Researcher: A tyrosine on a loop, just past the end of a strand, marks this site on a universal stress protein from Halobacteria. The binder is a nanobody, numbered sequentially along its chain.

The target sequence is: MQYLVAVDGSESSMDALRYAVEQAAATGAEVTAVSVVVPEQFFTGGDDPPASYAAAADELVAEDVEDAEEEAQEVLDEAAEIGEKTGVEVETGLLYGEPVEVLSEFAADEDYDAIFVGHRGHSERYEGLVGSTAKEIVGRATVPVTVVR

The starting nanobody is: QVQLQESGGGLVQPGGSLRLSCAASGFEFSDFPMSWVRQAPGEGREWVSGISAGGGKTDYADSVKGRFTIARDNVKNTLYLLMDSLKSDDTAVYYCAKAVFYNFRTRGYGYDSWGQGTQVTVSS

In silico complex, binder last:
Amino acid sequence: MQYLVAVDGSESSMDALRYAVEQAAATGAEVTAVSVVVPEQFFTGGDDPPASYAAAADELVAEDVEDAEEEAQEVLDEAAEIGEKTGVEVETGLLYGEPVEVLSEFAADEDYDAIFVGHRGHSERYEGLVGSTAKEIVGRATVPVTVVR
Amino acid sequence: QVQLQESGGGLVQPGGSLRLSCAASGFEFSDFPMSWVRQAPGEGREWVSGISAGGGKTDYADSVKGRFTIARDNVKNTLYLLMDSLKSDDTAVYYCAKAVFYNFRTRGYGYDSWGQGTQVTVSS
């Protein structure tokens, strides 16, 4: 079994990772934590968020891909530390593209058994509800999705 | 529609040089890492070199390090491979590949798009 976890440094995403690791310890699954490097066009659309996940990362994602890669590395280092503390191997990687599309397609293409996401991304503009990206992943994915509160 | 088109291959004597180019269109070239991957006759694909989206980080297979140079021009949307000191073992079809995934543990890339390839032949 293999679990895919989307992390962006938010408490919600790291809670999703901790939950996925706890489940993996019980099931013997492997865990892959990914951070999505999002094309800049999703962060220049005015005050309204785009139809994708991009709004959740608008203030924390760097304006170019190399800066975004460096920031993602810091989040993924923390994810790997969580795996070390629990004895569950957590692989880490970067995905490039639109978050909902690339997470859904990667999970299907690589035969992941489940996707774990936080109920909200890094953007606080969607407080009190499940964020638009989590909802879109649930609607788009062809594998089970666990939204962690 | 993503398109990658390689050029610059050909026949060269050992010790010679070639420069490969890959013209990219249909996506934001500067947002993605790129690689050169080669395939000798009857062999699997072998990663040759990779370059970060901005061009600031490069890496090479041990077999080509010190002889090959990868570069990119994000204004012209073109990837390059400068090949010096060519050997018969470098004979292969060379592919340009758009990376969409990188695994930090395995140091492996996942690609969603490939060019048609350009033949490099180093004859003794």

Modeller: All structures and binding changes here come from computational prediction, not measurement. The binder's CDR3 loop starts out paired backbone to backbone with target Thr92, Leu94 and that tyrosine, Tyr96. CDR1 also leans on Tyr96, while CDR2 meets a target helix at Val65.

Researcher: Changing binder proline 33 to tryptophan would impair recognition of the target. True?

Modeller: True, predicted recognition is greatly impaired. Pro33 in CDR1 rests against target Tyr96, whereas the tryptophan candidate cannot be placed reliably. The bulky indole may not fit there, and proline stays.

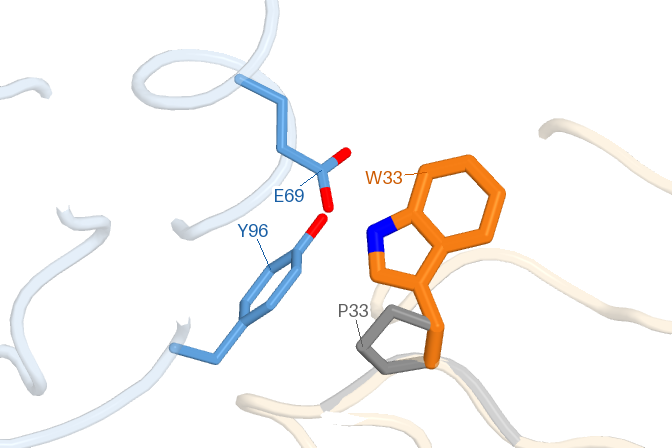
Proline 33 to tryptophan, overlaid on the earlier pose, with the old side chain gray, the new one orange, and target Glu69 and Tyr96 blue. These views use one predicted model apiece and draw its polar contacts as dashes; the discussion ignores those that don't recur across predictions.

Researcher: Is the candidate with serine 52 to arginine and phenylalanine 104 to histidine a stronger binder?

Modeller: Yes, it is predicted to be far stronger, and becomes the best design so far. In CDR2, Ser52 grazes target Glu66 and Arg52 grazes Glu69, so positive charge may suit this acidic patch. In CDR3, His104 keeps target Gln73 but gives up phenylalanine's contacts with Leu76 and Thr92 through Leu94. Binder Asn103 takes over hydrogen bonding to the Thr92 backbone. Neither substitution can be credited alone.

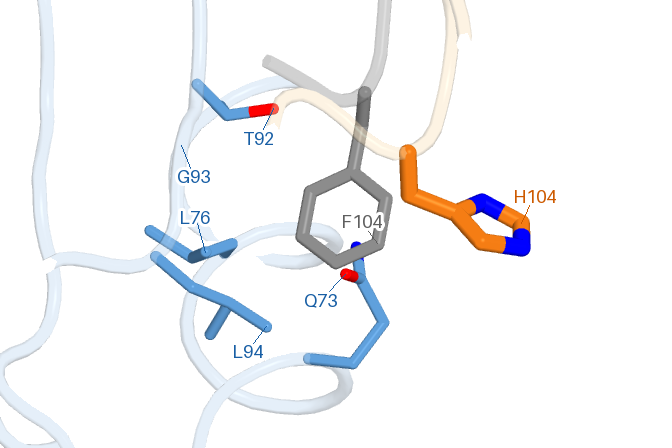
Phenylalanine 104 to histidine, with target Gln73, Leu76, Thr92 and Leu94.

Researcher: What's the binding outcome of alanine 53 to lysine?

Modeller: A large predicted reduction, so alanine stays. Ala53 in CDR2 only brushes target Val65, Glu69 and Tyr96, while lysine presses against Val37, Val65 and Tyr96. A long, charged side chain probably sits poorly among these largely nonpolar neighbours.

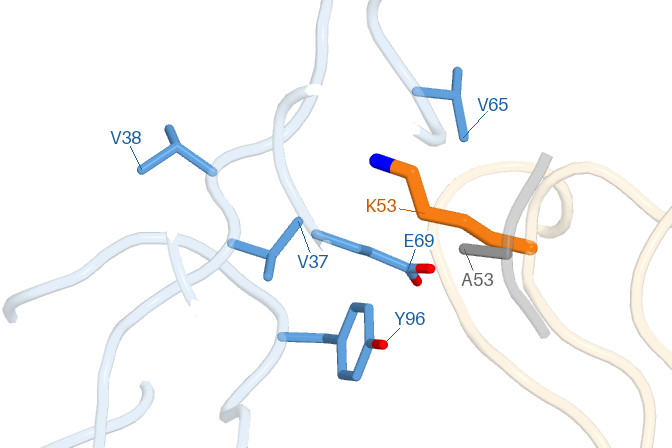
Alanine 53 to lysine, with target Val37, Val65 and Tyr96.

Researcher: Hypothetically, would aspartate 31 to glutamate plus valine 100 to serine make binding worse or better?

Modeller: Much worse in the prediction, and both are dropped. Glu31 in CDR1 keeps target Pro39, adding Val61 and a hydrogen bond to the Glu40 backbone. Ser100 in CDR3 retains valine's backbone bond to target Tyr96. These contacts don't explain the loss.

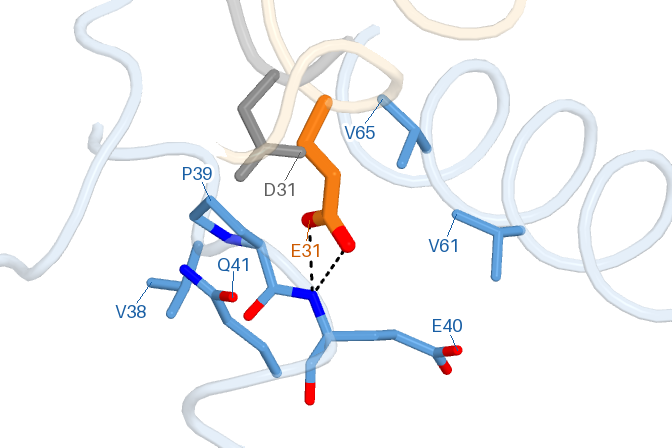
Aspartate 31 to glutamate, with target Pro39, Glu40 and Val61.

Researcher: Proline 33 to isoleucine with phenylalanine 101 to valine would impair recognition. True?

Modeller: True, modelled recognition suffers badly, and neither is kept. Binder Pro33 lies against target Tyr96, and Phe101 in CDR3 against target Val34, Gly93, Leu95 and Phe106. The candidate has no dependable bound arrangement, and either substitution could be responsible.

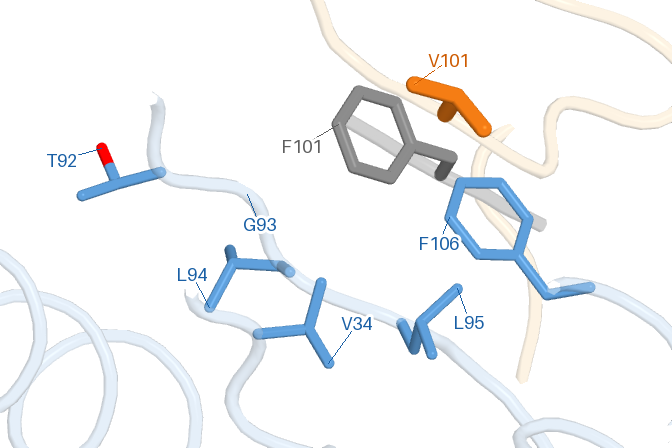
Phenylalanine 101 to valine, overlaid on the earlier pose, with target Val34, Gly93, Leu95 and Phe106.

Researcher: Does alanine 53 to proline give a stronger binder?

Modeller: Yes, stronger by prediction, making this the best design so far. Proline settles onto target Val65 and Tyr96, which alanine hardly reaches. Its compact, nonpolar ring plausibly fills the gap without lysine's length or charge, and may steady the loop.

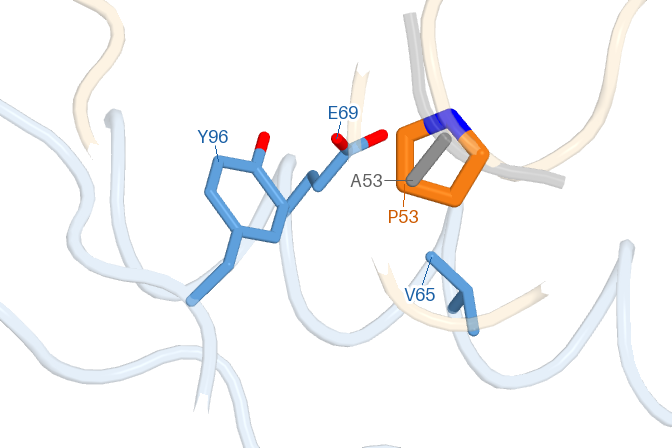
Alanine 53 to proline, with target Val65, Glu69 and Tyr96.

Researcher: What happens to binding with phenylalanine 32 to threonine?

Modeller: A reduction is expected, so phenylalanine remains. Its ring in CDR1 covers target Tyr96 and Gly97, while threonine makes no lasting contact. A new salt bridge from binder Arg105 to target Glu84 apparently fails to compensate.

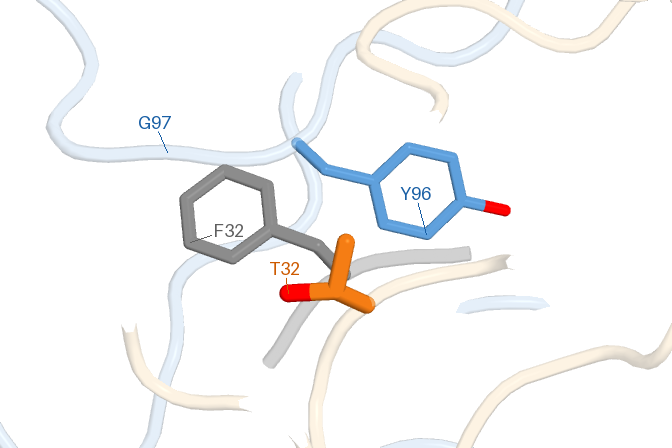
Phenylalanine 32 to threonine, with target Tyr96 and Gly97.

Researcher: Would asparagine 103 to serine make this binder worse or better?

Modeller: Neither, as computed, and asparagine is retained. Both residues hydrogen bond from CDR3 to the backbone of target Thr92, suggesting that either small polar side chain can do the job.

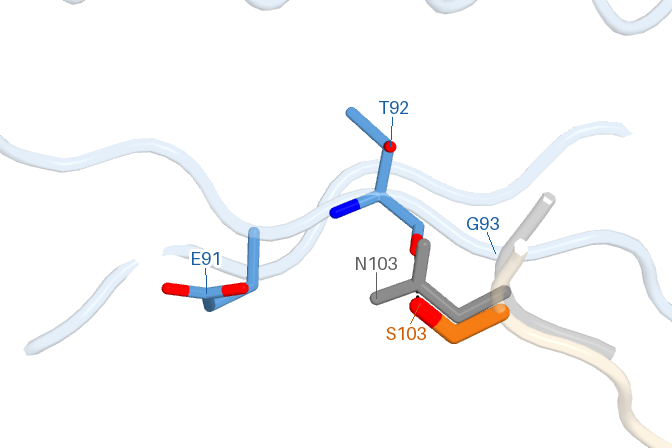
Asparagine 103 to serine, with target Glu91, Thr92 and Gly93.

Researcher: Arginine 52 to serine with phenylalanine 101 to threonine would impair recognition. Is that true?

Modeller: It is, with a steep predicted decline, so neither carries forward. Ser52, like arginine, only skims target Glu69. Thr101 still meets target Leu95 and Phe106 but loses Val34 and Gly93. A small polar residue probably covers this hydrophobic patch poorly, though removing the arginine may also matter.

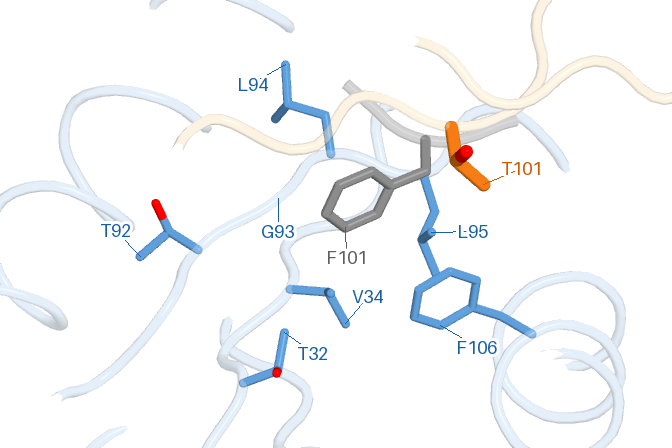
Phenylalanine 101 to threonine, with target Val34, Gly93, Leu95 and Phe106.

Researcher: Is the candidate with only phenylalanine 101 to valine a stronger binder?

Modeller: No, it is modelled as far weaker and is set aside. Valine likewise keeps target Leu95 and Phe106 while losing Val34 and Gly93. Being hydrophobic seems insufficient without the ring's reach.

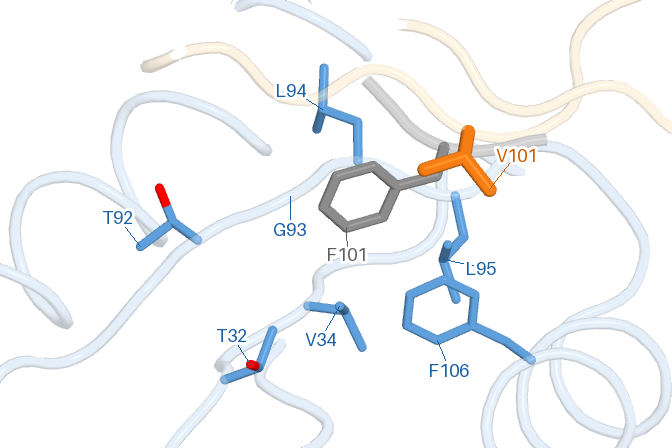
Phenylalanine 101 to valine, with target Val34, Gly93, Leu95 and Phe106.

Researcher: What's the outcome of histidine 104 to glutamate together with glycine 108 to arginine?

Modeller: An improvement in predicted binding, and both join the best design so far. Glu104 lies against target Gln73, as histidine does. Further along CDR3, Gly108 has no stable partner, whereas Arg108 forms a salt bridge with target Glu91. That charge pairing is a plausible cause, but its effect isn't isolated.

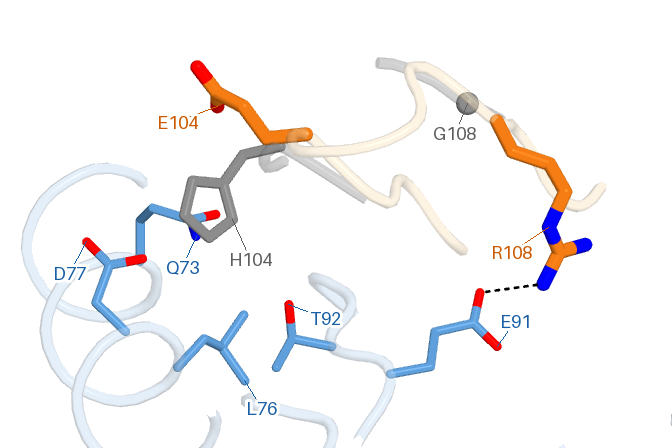
Histidine 104 to glutamate and glycine 108 to arginine, with target Gln73 and Glu91.

Researcher: Would valine 100 to leucine plus arginine 108 to tyrosine make binding worse or better?

Modeller: Worse, the prediction says, so valine and arginine stay. Leu100 preserves the backbone bond to target Tyr96 and the contact with target Val102. Uncharged Tyr108 loses the bridge to target Glu91 and finds no steady replacement. That may account for the decline, although binder Arg105 now pairs with Glu91 and leucine could contribute.

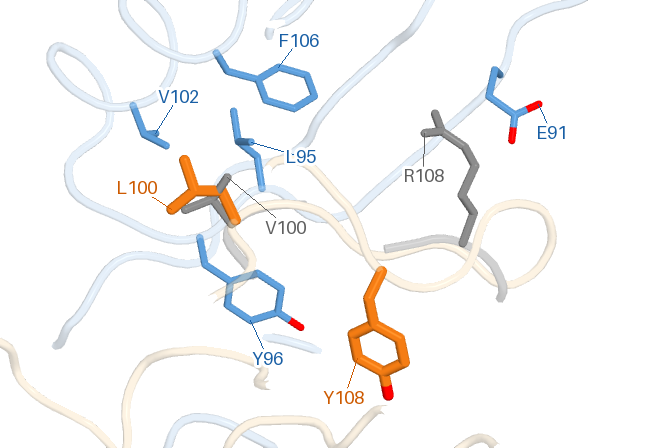
Valine 100 to leucine and arginine 108 to tyrosine, with target Glu91, Tyr96 and Val102.

Researcher: Phenylalanine 101 to isoleucine would impair recognition. True?

Modeller: True, computed recognition falls sharply, and phenylalanine is kept. Isoleucine reaches target Leu95 and Phe106 but misses Val34 and Gly93. A branched chain apparently cannot span the patch as a flat ring does.

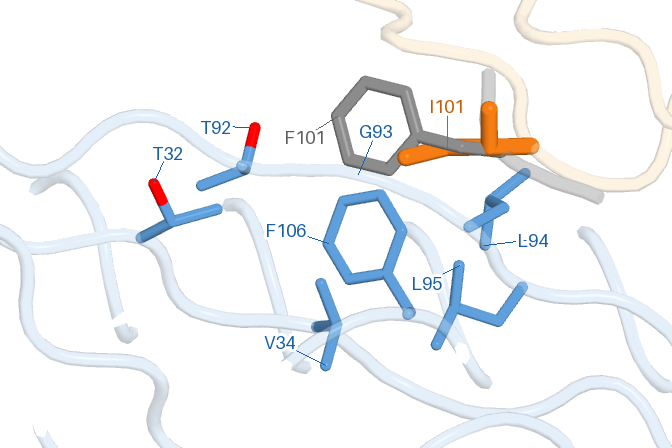
Phenylalanine 101 to isoleucine, with target Val34, Gly93, Leu95 and Phe106.

Researcher: Is the aspartate 31 to phenylalanine candidate a stronger binder?

Modeller: No, it is expected to bind about as well, so aspartate stays. In the best design so far, Asp31 touches target Phe42, while phenylalanine instead lies against Pro39, Val65, Tyr96 and Gly97. Broader contact need not mean a better design.

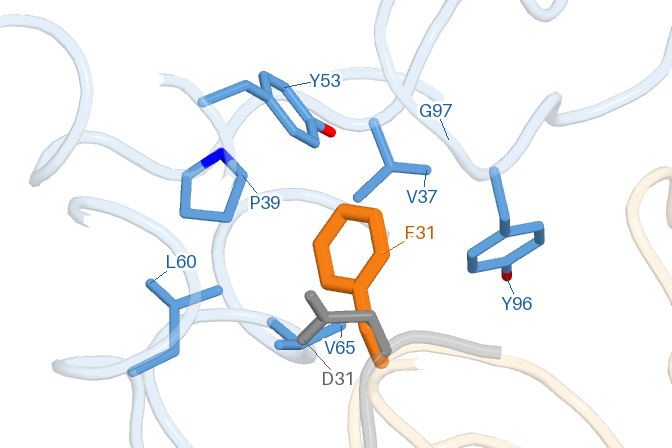
Aspartate 31 to phenylalanine, with target Pro39, Val65, Tyr96 and Gly97.

Researcher: What's the binding outcome of tyrosine 102 to asparagine with glutamate 104 to tyrosine?

Modeller: A predicted reduction, and neither is adopted. Binder Asn102 maintains the CDR3 backbone bond to target Leu94. Tyr104 leaves target Gln73 to rest on Leu94 and hydrogen bond with Tyr96. The contacts don't reveal which substitution is costly.

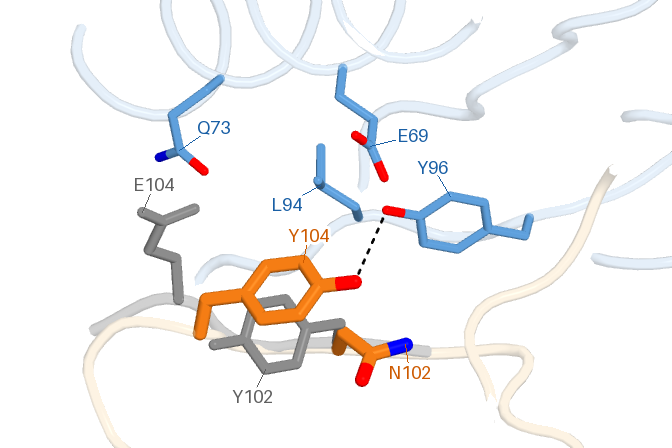
Tyrosine 102 to asparagine and glutamate 104 to tyrosine, with target Gln73, Leu94 and Tyr96.

Researcher: Hypothetically, would aspartate 31 to histidine with proline 33 to tryptophan be worse or better?

Modeller: Far worse for modelled binding, so both are discarded. His31 keeps target Phe42. Trp33 stays against target Tyr96 and adds a hydrogen bond to it, while binder Arg52 gains a salt bridge to target Glu66. Those gains don't explain the result, but tryptophan's earlier poor showing alone makes it the likelier cause.

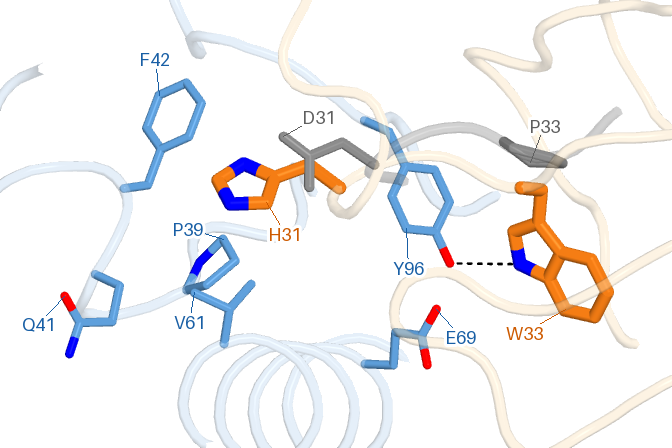
Aspartate 31 to histidine and proline 33 to tryptophan, with target Phe42 and Tyr96.

Researcher: Valine 100 to isoleucine would impair recognition. True?

Modeller: Not true; predicted recognition holds steady, and valine remains. Both residues bond to the backbone of target Tyr96 and touch target Val102, so the extra carbon seems tolerated without adding anything useful.

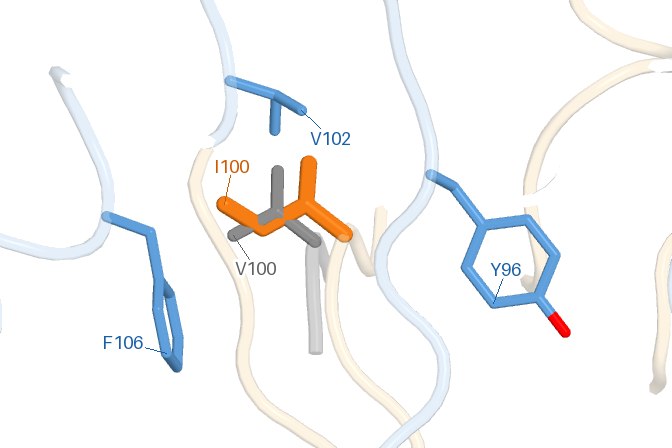
Valine 100 to isoleucine, with target Tyr96, Val102 and Phe106.

Researcher: Which design ranks best overall?

Modeller: The one carrying serine 52 to arginine, alanine 53 to proline, phenylalanine 104 to glutamate and glycine 108 to arginine. It ranks far above the start, with a confidently predicted interface.

Its sequence is: QVQLQESGGGLVQPGGSLRLSCAASGFEFSDFPMSWVRQAPGEGREWVSGIRPGGGKTDYADSVKGRFTIARDNVKNTLYLLMDSLKSDDTAVYYCAKAVFYNERTRRYGYDSWGQGTQVTVSS

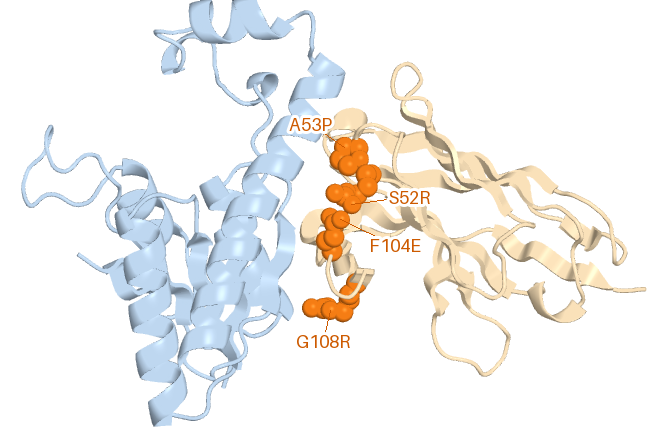
The whole final complex, with the target pale blue, the binder pale orange and side chains that differ from the start as orange spheres.

Researcher: What does this target want from a binder?

Modeller: The predictions favor a CDR3 that follows the target's strand, with binder Val100 and Tyr102 bonding backbone to backbone with target Tyr96 and Leu94. Between them, binder Phe101 spreads an aromatic ring over the hydrophobic patch. Around target Tyr96, they favor aromatic Phe32 and compact prolines at binder positions 33 and 53. Binder Arg52 and Arg108 end up in salt bridges with target Glu69 and Glu91, and binder Glu104 meets target Gln73, though none of these is assessed alone.

There is latitude for phenylalanine at binder position 31, isoleucine at 100 and serine at 103. The predictions argue against smaller branched residues at 101, threonine at 32, bulky tryptophan at 33 and long, charged lysine at 53.